# Mutating a nanobody against a Chlorobiales peroxiredoxin

The surface this nanobody covers is assembled from three stretches of the target chain. One runs from a strand through a short helix into a loop and carries several charged side chains. A second contributes parts of a helix, a loop and a strand, and a third adds a nonpolar piece of loop. The target is a thioredoxin-dependent peroxiredoxin from Chlorobiales, a type of enzyme that reduces peroxides.

Target sequence: MIEEGKIAPDFTLPDSTGKMVSLSEFKGRKVLLIFYPGDDTPVCTAQLCDYRNNVAAFTSRGITVIGISGDSPESHKQFAEKHKLPFLLLSDQERTVAKAYDALGFLGMAQRAYVLIDEQGLVLLSYSDFLPVTYQPMKDLLARIDAS

Starting nanobody (VHH): QVQLVESGGGVVQPGRSLRLSCAASGSFSRIFTMGWYRQAPGKQRELVASIEIYIPKINYADSVKGRFTISRDNSKNTMYLQMNSLKPEDTAVYYCYANVVRHDSSGIPETYDYWGQGTQVTVSS

Here is the predicted structure of the unmutated complex.
Amino acid sequence: MIEEGKIAPDFTLPDSTGKMVSLSEFKGRKVLLIFYPGDDTPVCTAQLCDYRNNVAAFTSRGITVIGISGDSPESHKQFAEKHKLPFLLLSDQERTVAKAYDALGFLGMAQRAYVLIDEQGLVLLSYSDFLPVTYQPMKDLLARIDAS
Amino acid sequence: QVQLVESGGGVVQPGRSLRLSCAASGSFSRIFTMGWYRQAPGKQRELVASIEIYIPKINYADSVKGRFTISRDNSKNTMYLQMNSLKPEDTAVYYCYANVVRHDSSGIPETYDYWGQGTQVTVSS
Repeated sequence: MIEEGKIAPDFTLPDSTGKMVSLSEFKGRKVLLIFYPGDDTPVCTAQLCDYRNNVAAFTSRGITVIGISGDSPESHKQFAEKHKLPFLLLSDQERTVAKAYDALGFLGMAQRAYVLIDEQGLVLLSYSDFLPVTYQPMKDLLARIDAS
Repeated sequence: QVQLVESGGGVVQPGRSLRLSCAASGSFSRIFTMGWYRQAPGKQRELVASIEIYIPKINYADSVKGRFTISRDNSKNTMYLQMNSLKPEDTAVYYCYANVVRHDSSGIPETYDYWGQGTQVTVSS
């Protein structure tokens, strides 16, 4: 994972409608990047639905949540519509952003990873799940965010 | 350029409802905030309601909570203000507001505030 206290690498990726989104557009706002292996898998669905059900905890902290996976914009659109996800989902199909964040696992497969970026673009929190079948429940994620 | 066009204002009796619309058009990469402000004669412009899109969060002025509802059309760049139980003190010019990101000629993102021309709302018997 990239180091805490460093400037987060900028990127530009398409959203679920195909429109390009740059991380630098969010300067002045706290951003939580969630790297996840793929849409409509049981663990990723459970993770993002847990965070959806608790979105007020992000809102009260002024945190914008952005999901990043290798899925297409159309896959993200369908995934978000199916599960009523309020989060911005960005397509990293070539995995270049996951690589820049050191969020690639064994054989170039995406890790489930969490990167909190402050209003100035500094990394406050950067870690990944050790096992691909686990995710940080909302309460544990919030405890890490609050300690950072 | 970004353009904001309001519609739906008018004259109504106290206790009635109005629905304001604001259509956004033009060249921009992202809208972060859309909202409604109002200005009564002799008063400063004040926030009525806003949507912060990516947090997300909806804000209301205390004077309109429970009576006004702000919403967006997911399929259009259009925002609405449903104003119920209108009172004479709601009489004002209502302005659409947007905070947007545009990239300059060098590709650097910057934020800009845009305002509509305003629509008159008058609540009187």

All structures here are computer models, and each effect on binding is predicted from them rather than measured. Residues are numbered sequentially along each chain, without an antibody numbering scheme. Each step mutates the parent, meaning the best design so far, and is judged against it.

## 1. F32S

Binder F32, in the binding loop CDR1, lies against target E25, F26 and R29. What happens when it becomes serine?

Result: The variant ranks far worse, and the parent stays. No reliable binding pose emerges. Serine is probably too small and polar to cover the target's ring and the nonpolar stems of its two charged neighbours.

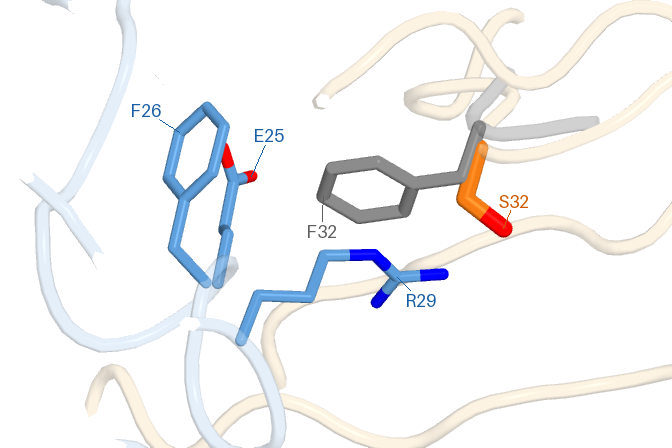
F32S on the parent's pose near target E25, F26 and R29, with the old side chain gray, the new one orange and target residues blue. The close-ups each come from a single predicted structure, whose polar contacts are dashed; the text follows the consensus of the predictions, so the two can differ.

## 2. R30K

In CDR1, binder R30 forms a salt bridge with target E25, rests on V21 and sits near the similarly charged K19. How does lysine fare here?

Result: It ranks far worse and is dropped. The binder can no longer be placed with confidence. Lysine keeps the positive charge, so the site seems to depend on arginine's reach or its flat guanidinium group, which can donate several hydrogen bonds.

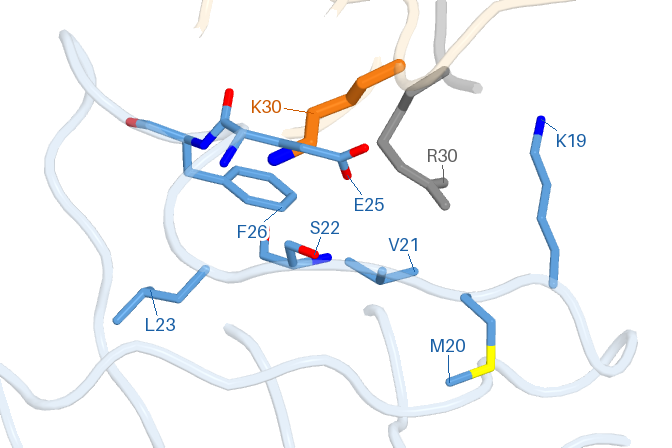
R30K on the parent's pose, with target residues including K19, V21 and E25.

## 3. F28L

Binder F28, also in CDR1, only grazes target K19. What does leucine do in its place?

Result: The ranking is far worse, so F28 stays. The modelled pose becomes uncertain, which so faint a contact does not explain. The ring may instead help hold CDR1 in shape.

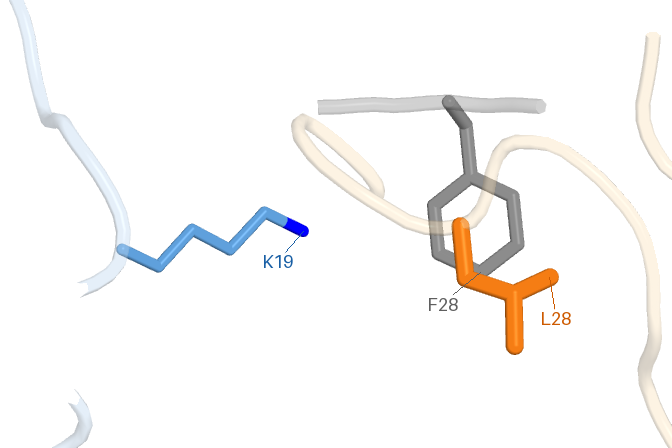
F28L on the parent's pose, beside target K19.

## 4. H103Y

In CDR3, binder H103 leans on target E25 and hydrogen-bonds to it. How does tyrosine compare?

Result: H103Y ranks better and becomes the parent. Y103 makes the same two kinds of contact with E25, so the contacts alone do not explain the gain. Its longer ring and hydroxyl may meet the glutamate at a more favorable distance.

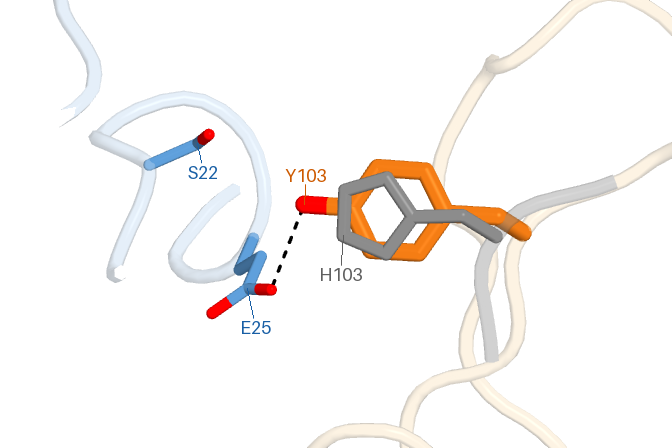
H103Y beside target S22 and E25.

## 5. F32L

Binder F32 covers target E25, F26 and R29 from CDR1. What follows if it becomes leucine, another hydrophobic residue?

Result: This design ranks far worse and is set aside. It has no dependable pose. With serine and leucine both disfavored, the patch appears to need the breadth of a flat ring as well as hydrophobicity.

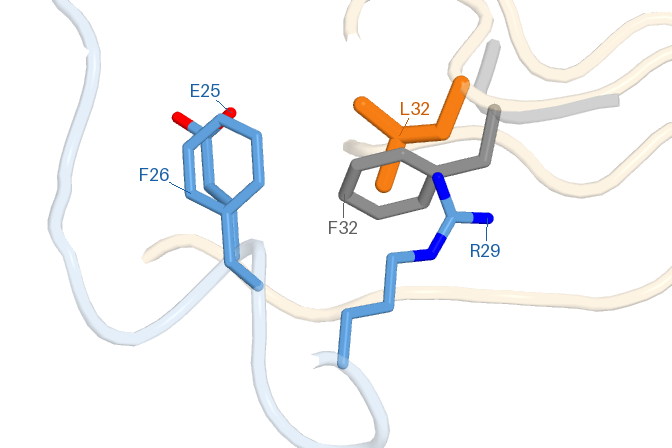
F32L with target E25, F26 and R29.

## 6. P109K

Binder P109, in CDR3, sits against target S24 and E25. What is the effect of lysine?

Result: Lysine ranks far worse, leaving the parent unchanged. Although acidic E25 is close by, no convincing complex is predicted. A flexible, charged chain may cover this surface less well than proline's compact ring.

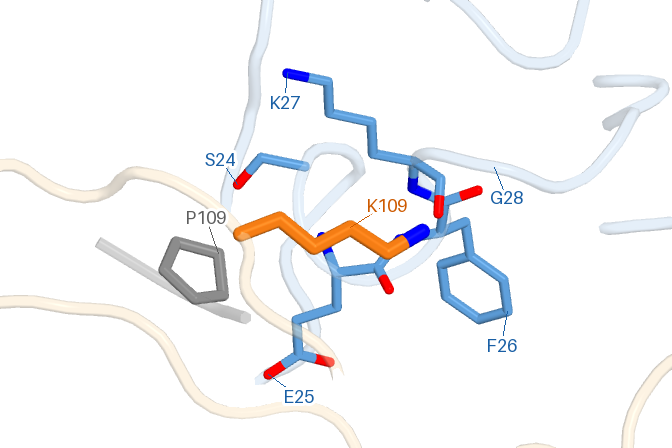
P109K on the parent's pose, beside target S24 through G28.

## 7. Y54M

In CDR2, binder Y54 contacts target F26, and its backbone hydrogen-bonds to target T64. Where does methionine rank?

Result: It ranks worse, and Y54 is kept. M54 touches target L88 in place of those partners, and binder R30 loses a hydrogen bond to the backbone of target M20. Contact between the two aromatic rings plausibly holds CDR2 where its backbone can reach T64.

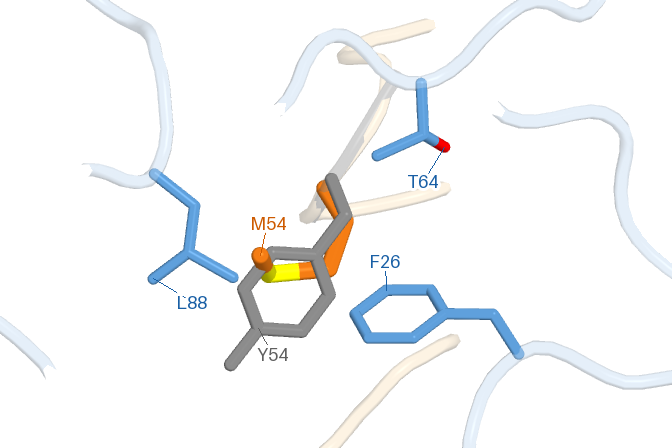
Y54M among target F26, T64 and L88.

## 8. P56W

Binder P56, in CDR2, makes only glancing contact with target V55 and T59 in the parent. What comes of putting tryptophan there?

Result: The variant ranks far better, and P56W joins H103Y in the parent. W56 nestles against target V55, V65, P86 and F87, and burying this nonpolar patch under the large indole ring is the likely benefit.

Its neighbours adjust too. Binder Y54 now rests on target T64, while binder I55 gains contact with G62 and trades packing against T59 for a backbone hydrogen bond to it. Binder R30 loses its bond to the target M20 backbone, which suggests that bond is dispensable.

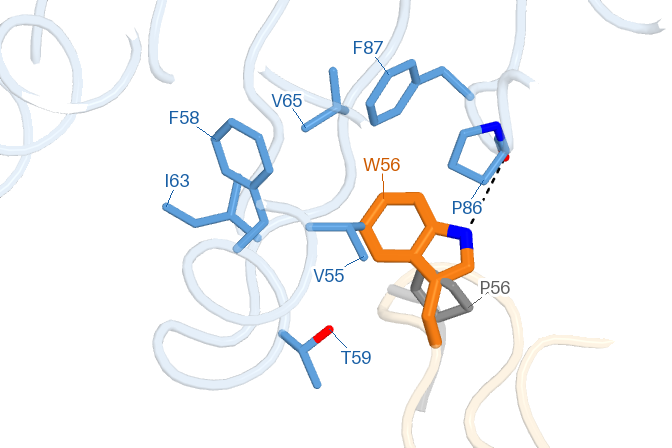
P56W with target residues including V55, V65, P86 and F87.

## 9. P109F

Back in CDR3, binder P109 still touches target S24 and E25. How does the design respond to phenylalanine?

Result: It ranks better, so P109F is carried forward. F109 lies on the same two residues, while binder Y103 loses both its hydrogen bond and its packing with E25. The broader ring may cover this spot well enough to outweigh that loss, and proline's backbone constraint seems unnecessary.

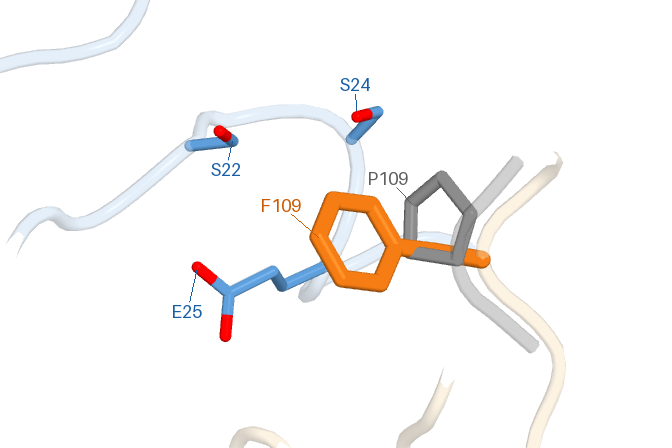
P109F beside target S22, S24 and E25.

## 10. E110D

Binder E110, in CDR3, forms a salt bridge with target K27. What changes with aspartate, which is one carbon shorter?

Result: The ranking is about the same, and the parent keeps E110. D110 has no consistent contact with the target. The bridge probably contributes little, as is common where water competes for surface charges.

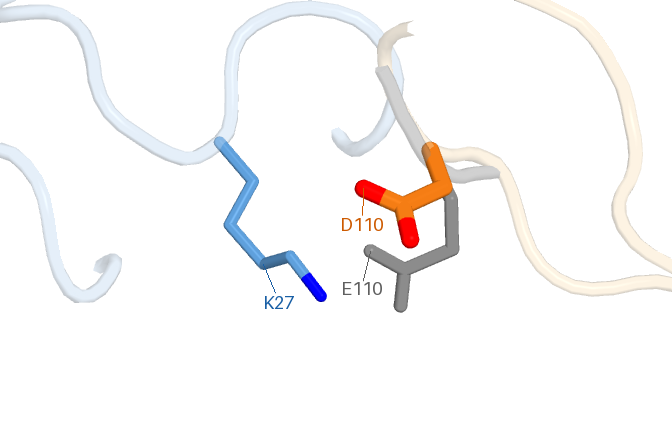
E110D near target K27.

## 11. F109I

Binder F109 rests on target S24 and E25. How does isoleucine do at this CDR3 position?

Result: F109I ranks far worse and is discarded. The prediction settles on no trustworthy pose. Phenylalanine and proline are accepted here while lysine and isoleucine are not, suggesting that a ring fits best. Isoleucine's branch next to the backbone may also disturb the loop.

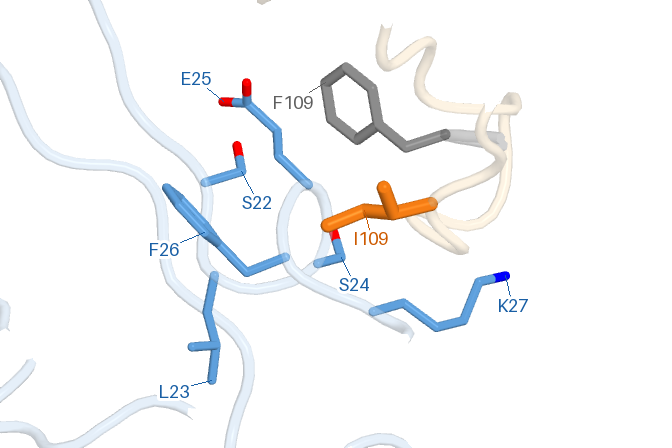
F109I on the parent's pose, beside target S22 through K27.

## 12. I55V

In CDR2, binder I55 touches target G62 and I63 and bonds through its backbone to T59. What does trimming it to valine do?

Result: The two designs rank about level, and I55 stays. V55 keeps all three contacts. The extra carbon apparently adds little, which fits a position whose hydrogen bond comes from the main chain.

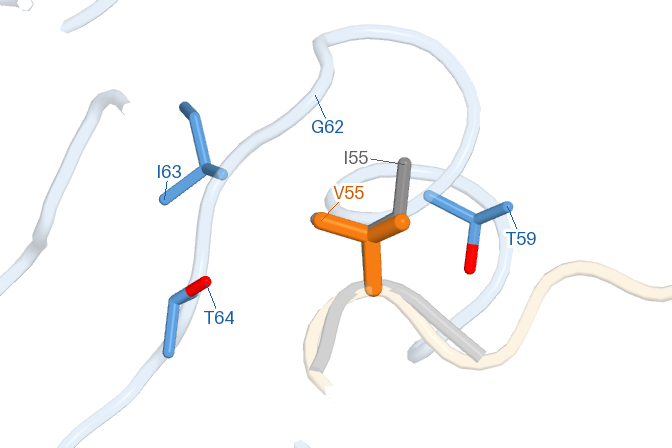
I55V with target T59, G62, I63 and T64.

## 13. S29D

Binder S29, in CDR1, hydrogen-bonds to target E25 and, through its backbone, to K19. What is the outcome with aspartate?

Result: Aspartate ranks worse and is not kept. D29 loses both bonds and just brushes K19. Repulsion from E25 may shift the loop.

Binder R30 moves off target K19 and F26, gaining a salt bridge with D15 and a bond to the M20 backbone. Binder Y103 also meets M20, but these new contacts do not appear to compensate.

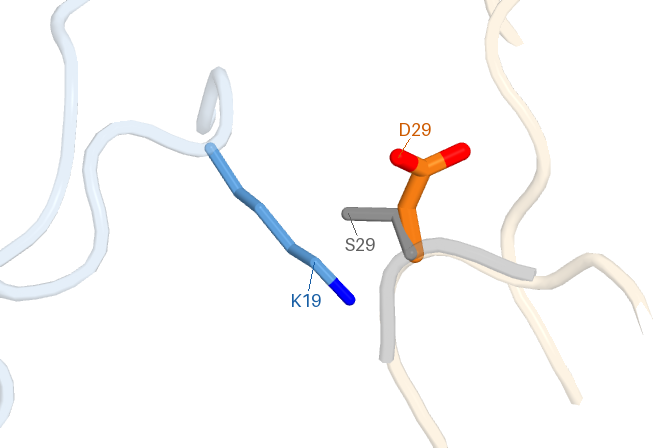
S29D near target K19, with the parent laid onto the variant's pose.

## 14. R30Q

Binder R30 pairs with target E25, lies on V21 and F26, and sits close to positive K19. How does neutral glutamine fare at this CDR1 position?

Result: The mutation ranks far worse, so arginine remains. No well-defined complex is predicted. Any relief from repulsion by K19 seems too small to matter. Together with R30K, this suggests that both arginine's charge and its shape count.

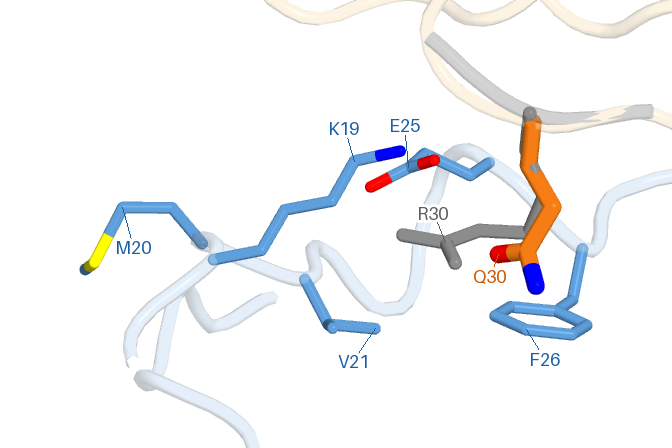
R30Q on the parent's pose, with target residues including K19, V21, E25 and F26.

## 15. S29N

Binder S29 links CDR1 to target K19 and E25 by hydrogen bonds. What happens with asparagine?

Result: The rank is essentially unchanged, and the parent stands. N29 keeps the backbone bond to K19 but lacks the bond to E25, and binder F109 gains contact with target S22. Asparagine is about the size of aspartate, so the penalty in step 13 probably comes from charge.

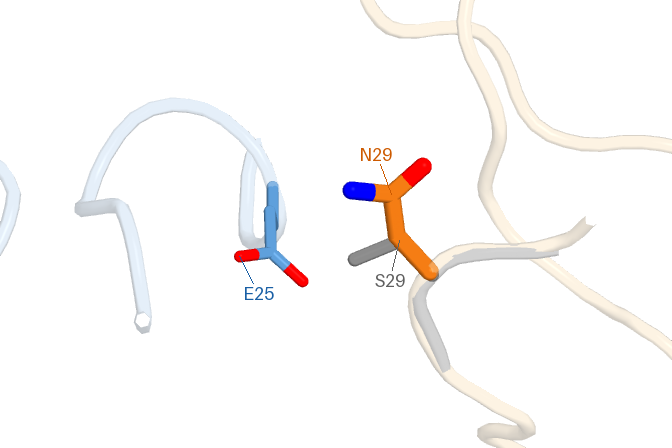
S29N beside target E25.

## 16. W56P

In CDR2, binder W56 contacts target V55, V65, P86 and F87 and hydrogen-bonds to the P86 backbone. What does restoring proline do now that F109 is present?

Result: The reversion ranks far worse, and W56 is retained. P56 reaches only P86. Binder Y54 loses its packing with target T64, and binder I55 swaps its backbone bond to T59 for simple contact. Binder R30 leaves target F26 and regains its bond to the M20 backbone. This largely mirrors step 8, suggesting that tryptophan both covers the nonpolar patch and seats its neighbours.

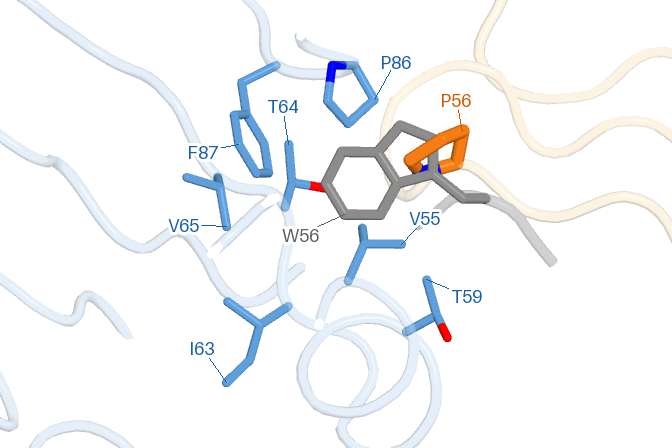
W56P with target residues including V55, V65, P86 and F87.

## 17. F32I

Binder F32, in CDR1, lies across target E25, F26 and R29. How does isoleucine compare?

Result: It ranks far worse, and the parent holds. The binder's placement becomes doubtful, as with serine and leucine. All three lack an aromatic face, which is probably what this patch selects for.

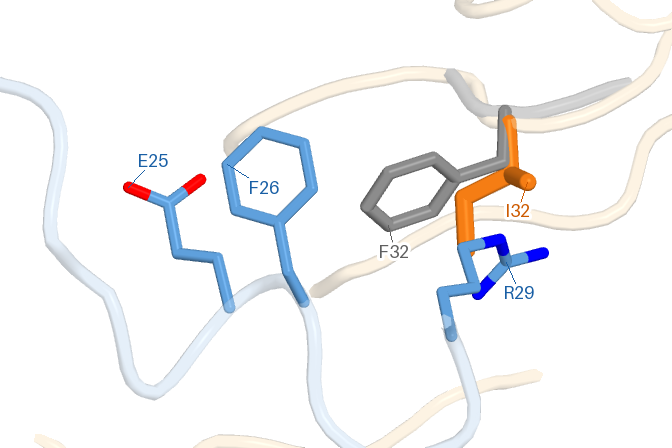
F32I on the parent's pose, with target E25, F26 and R29.

## What this target wants from a binder

The best design comes from step 9 and carries H103Y, P56W and P109F. It ranks far better than the start, and its interface is predicted with confidence.

Final sequence: QVQLVESGGGVVQPGRSLRLSCAASGSFSRIFTMGWYRQAPGKQRELVASIEIYIWKINYADSVKGRFTISRDNSKNTMYLQMNSLKPEDTAVYYCYANVVRYDSSGIFETYDYWGQGTQVTVSS

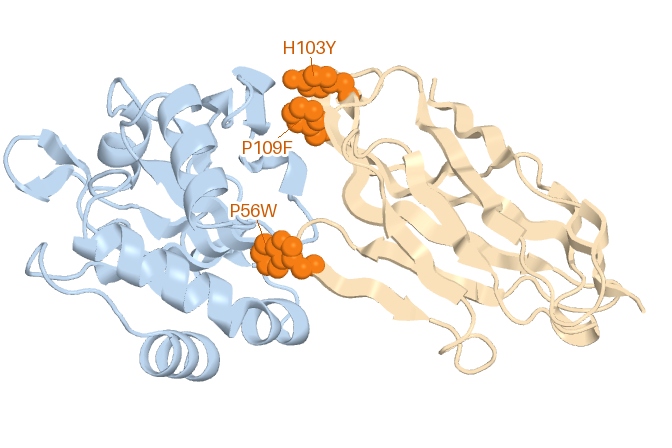
The final complex, with the target pale blue, the binder pale orange and the mutated side chains W56, Y103 and F109 as orange spheres.

The predictions favor a binder anchored at two patches. On the nonpolar patch of target V55, V65, P86 and F87, they favor tryptophan at binder position 56, the largest predicted gain. Beside it, tyrosine is preferred to methionine at 54, and either isoleucine or valine serves at 55. The backbones of these two binder residues bond to target T64 and T59.

Around target E25 and F26, they favor arginine at binder position 30 and phenylalanine at 32 and 109, with a small, neutral polar residue at 29. Binder F28 is worth keeping despite its slight contact. Tyrosine at 103 helps when introduced, but it later loses its E25 contacts, and its value in the final design is untested. The salt bridge from binder E110 appears optional.

The predictions argue against a negative charge at binder position 29, lysine at 109, proline at 56, and lysine or glutamine at 30. They also warn against treating hydrophobic residues as interchangeable: every swap of phenylalanine for leucine or isoleucine tried here, at 28, 32 and 109, ranks far worse.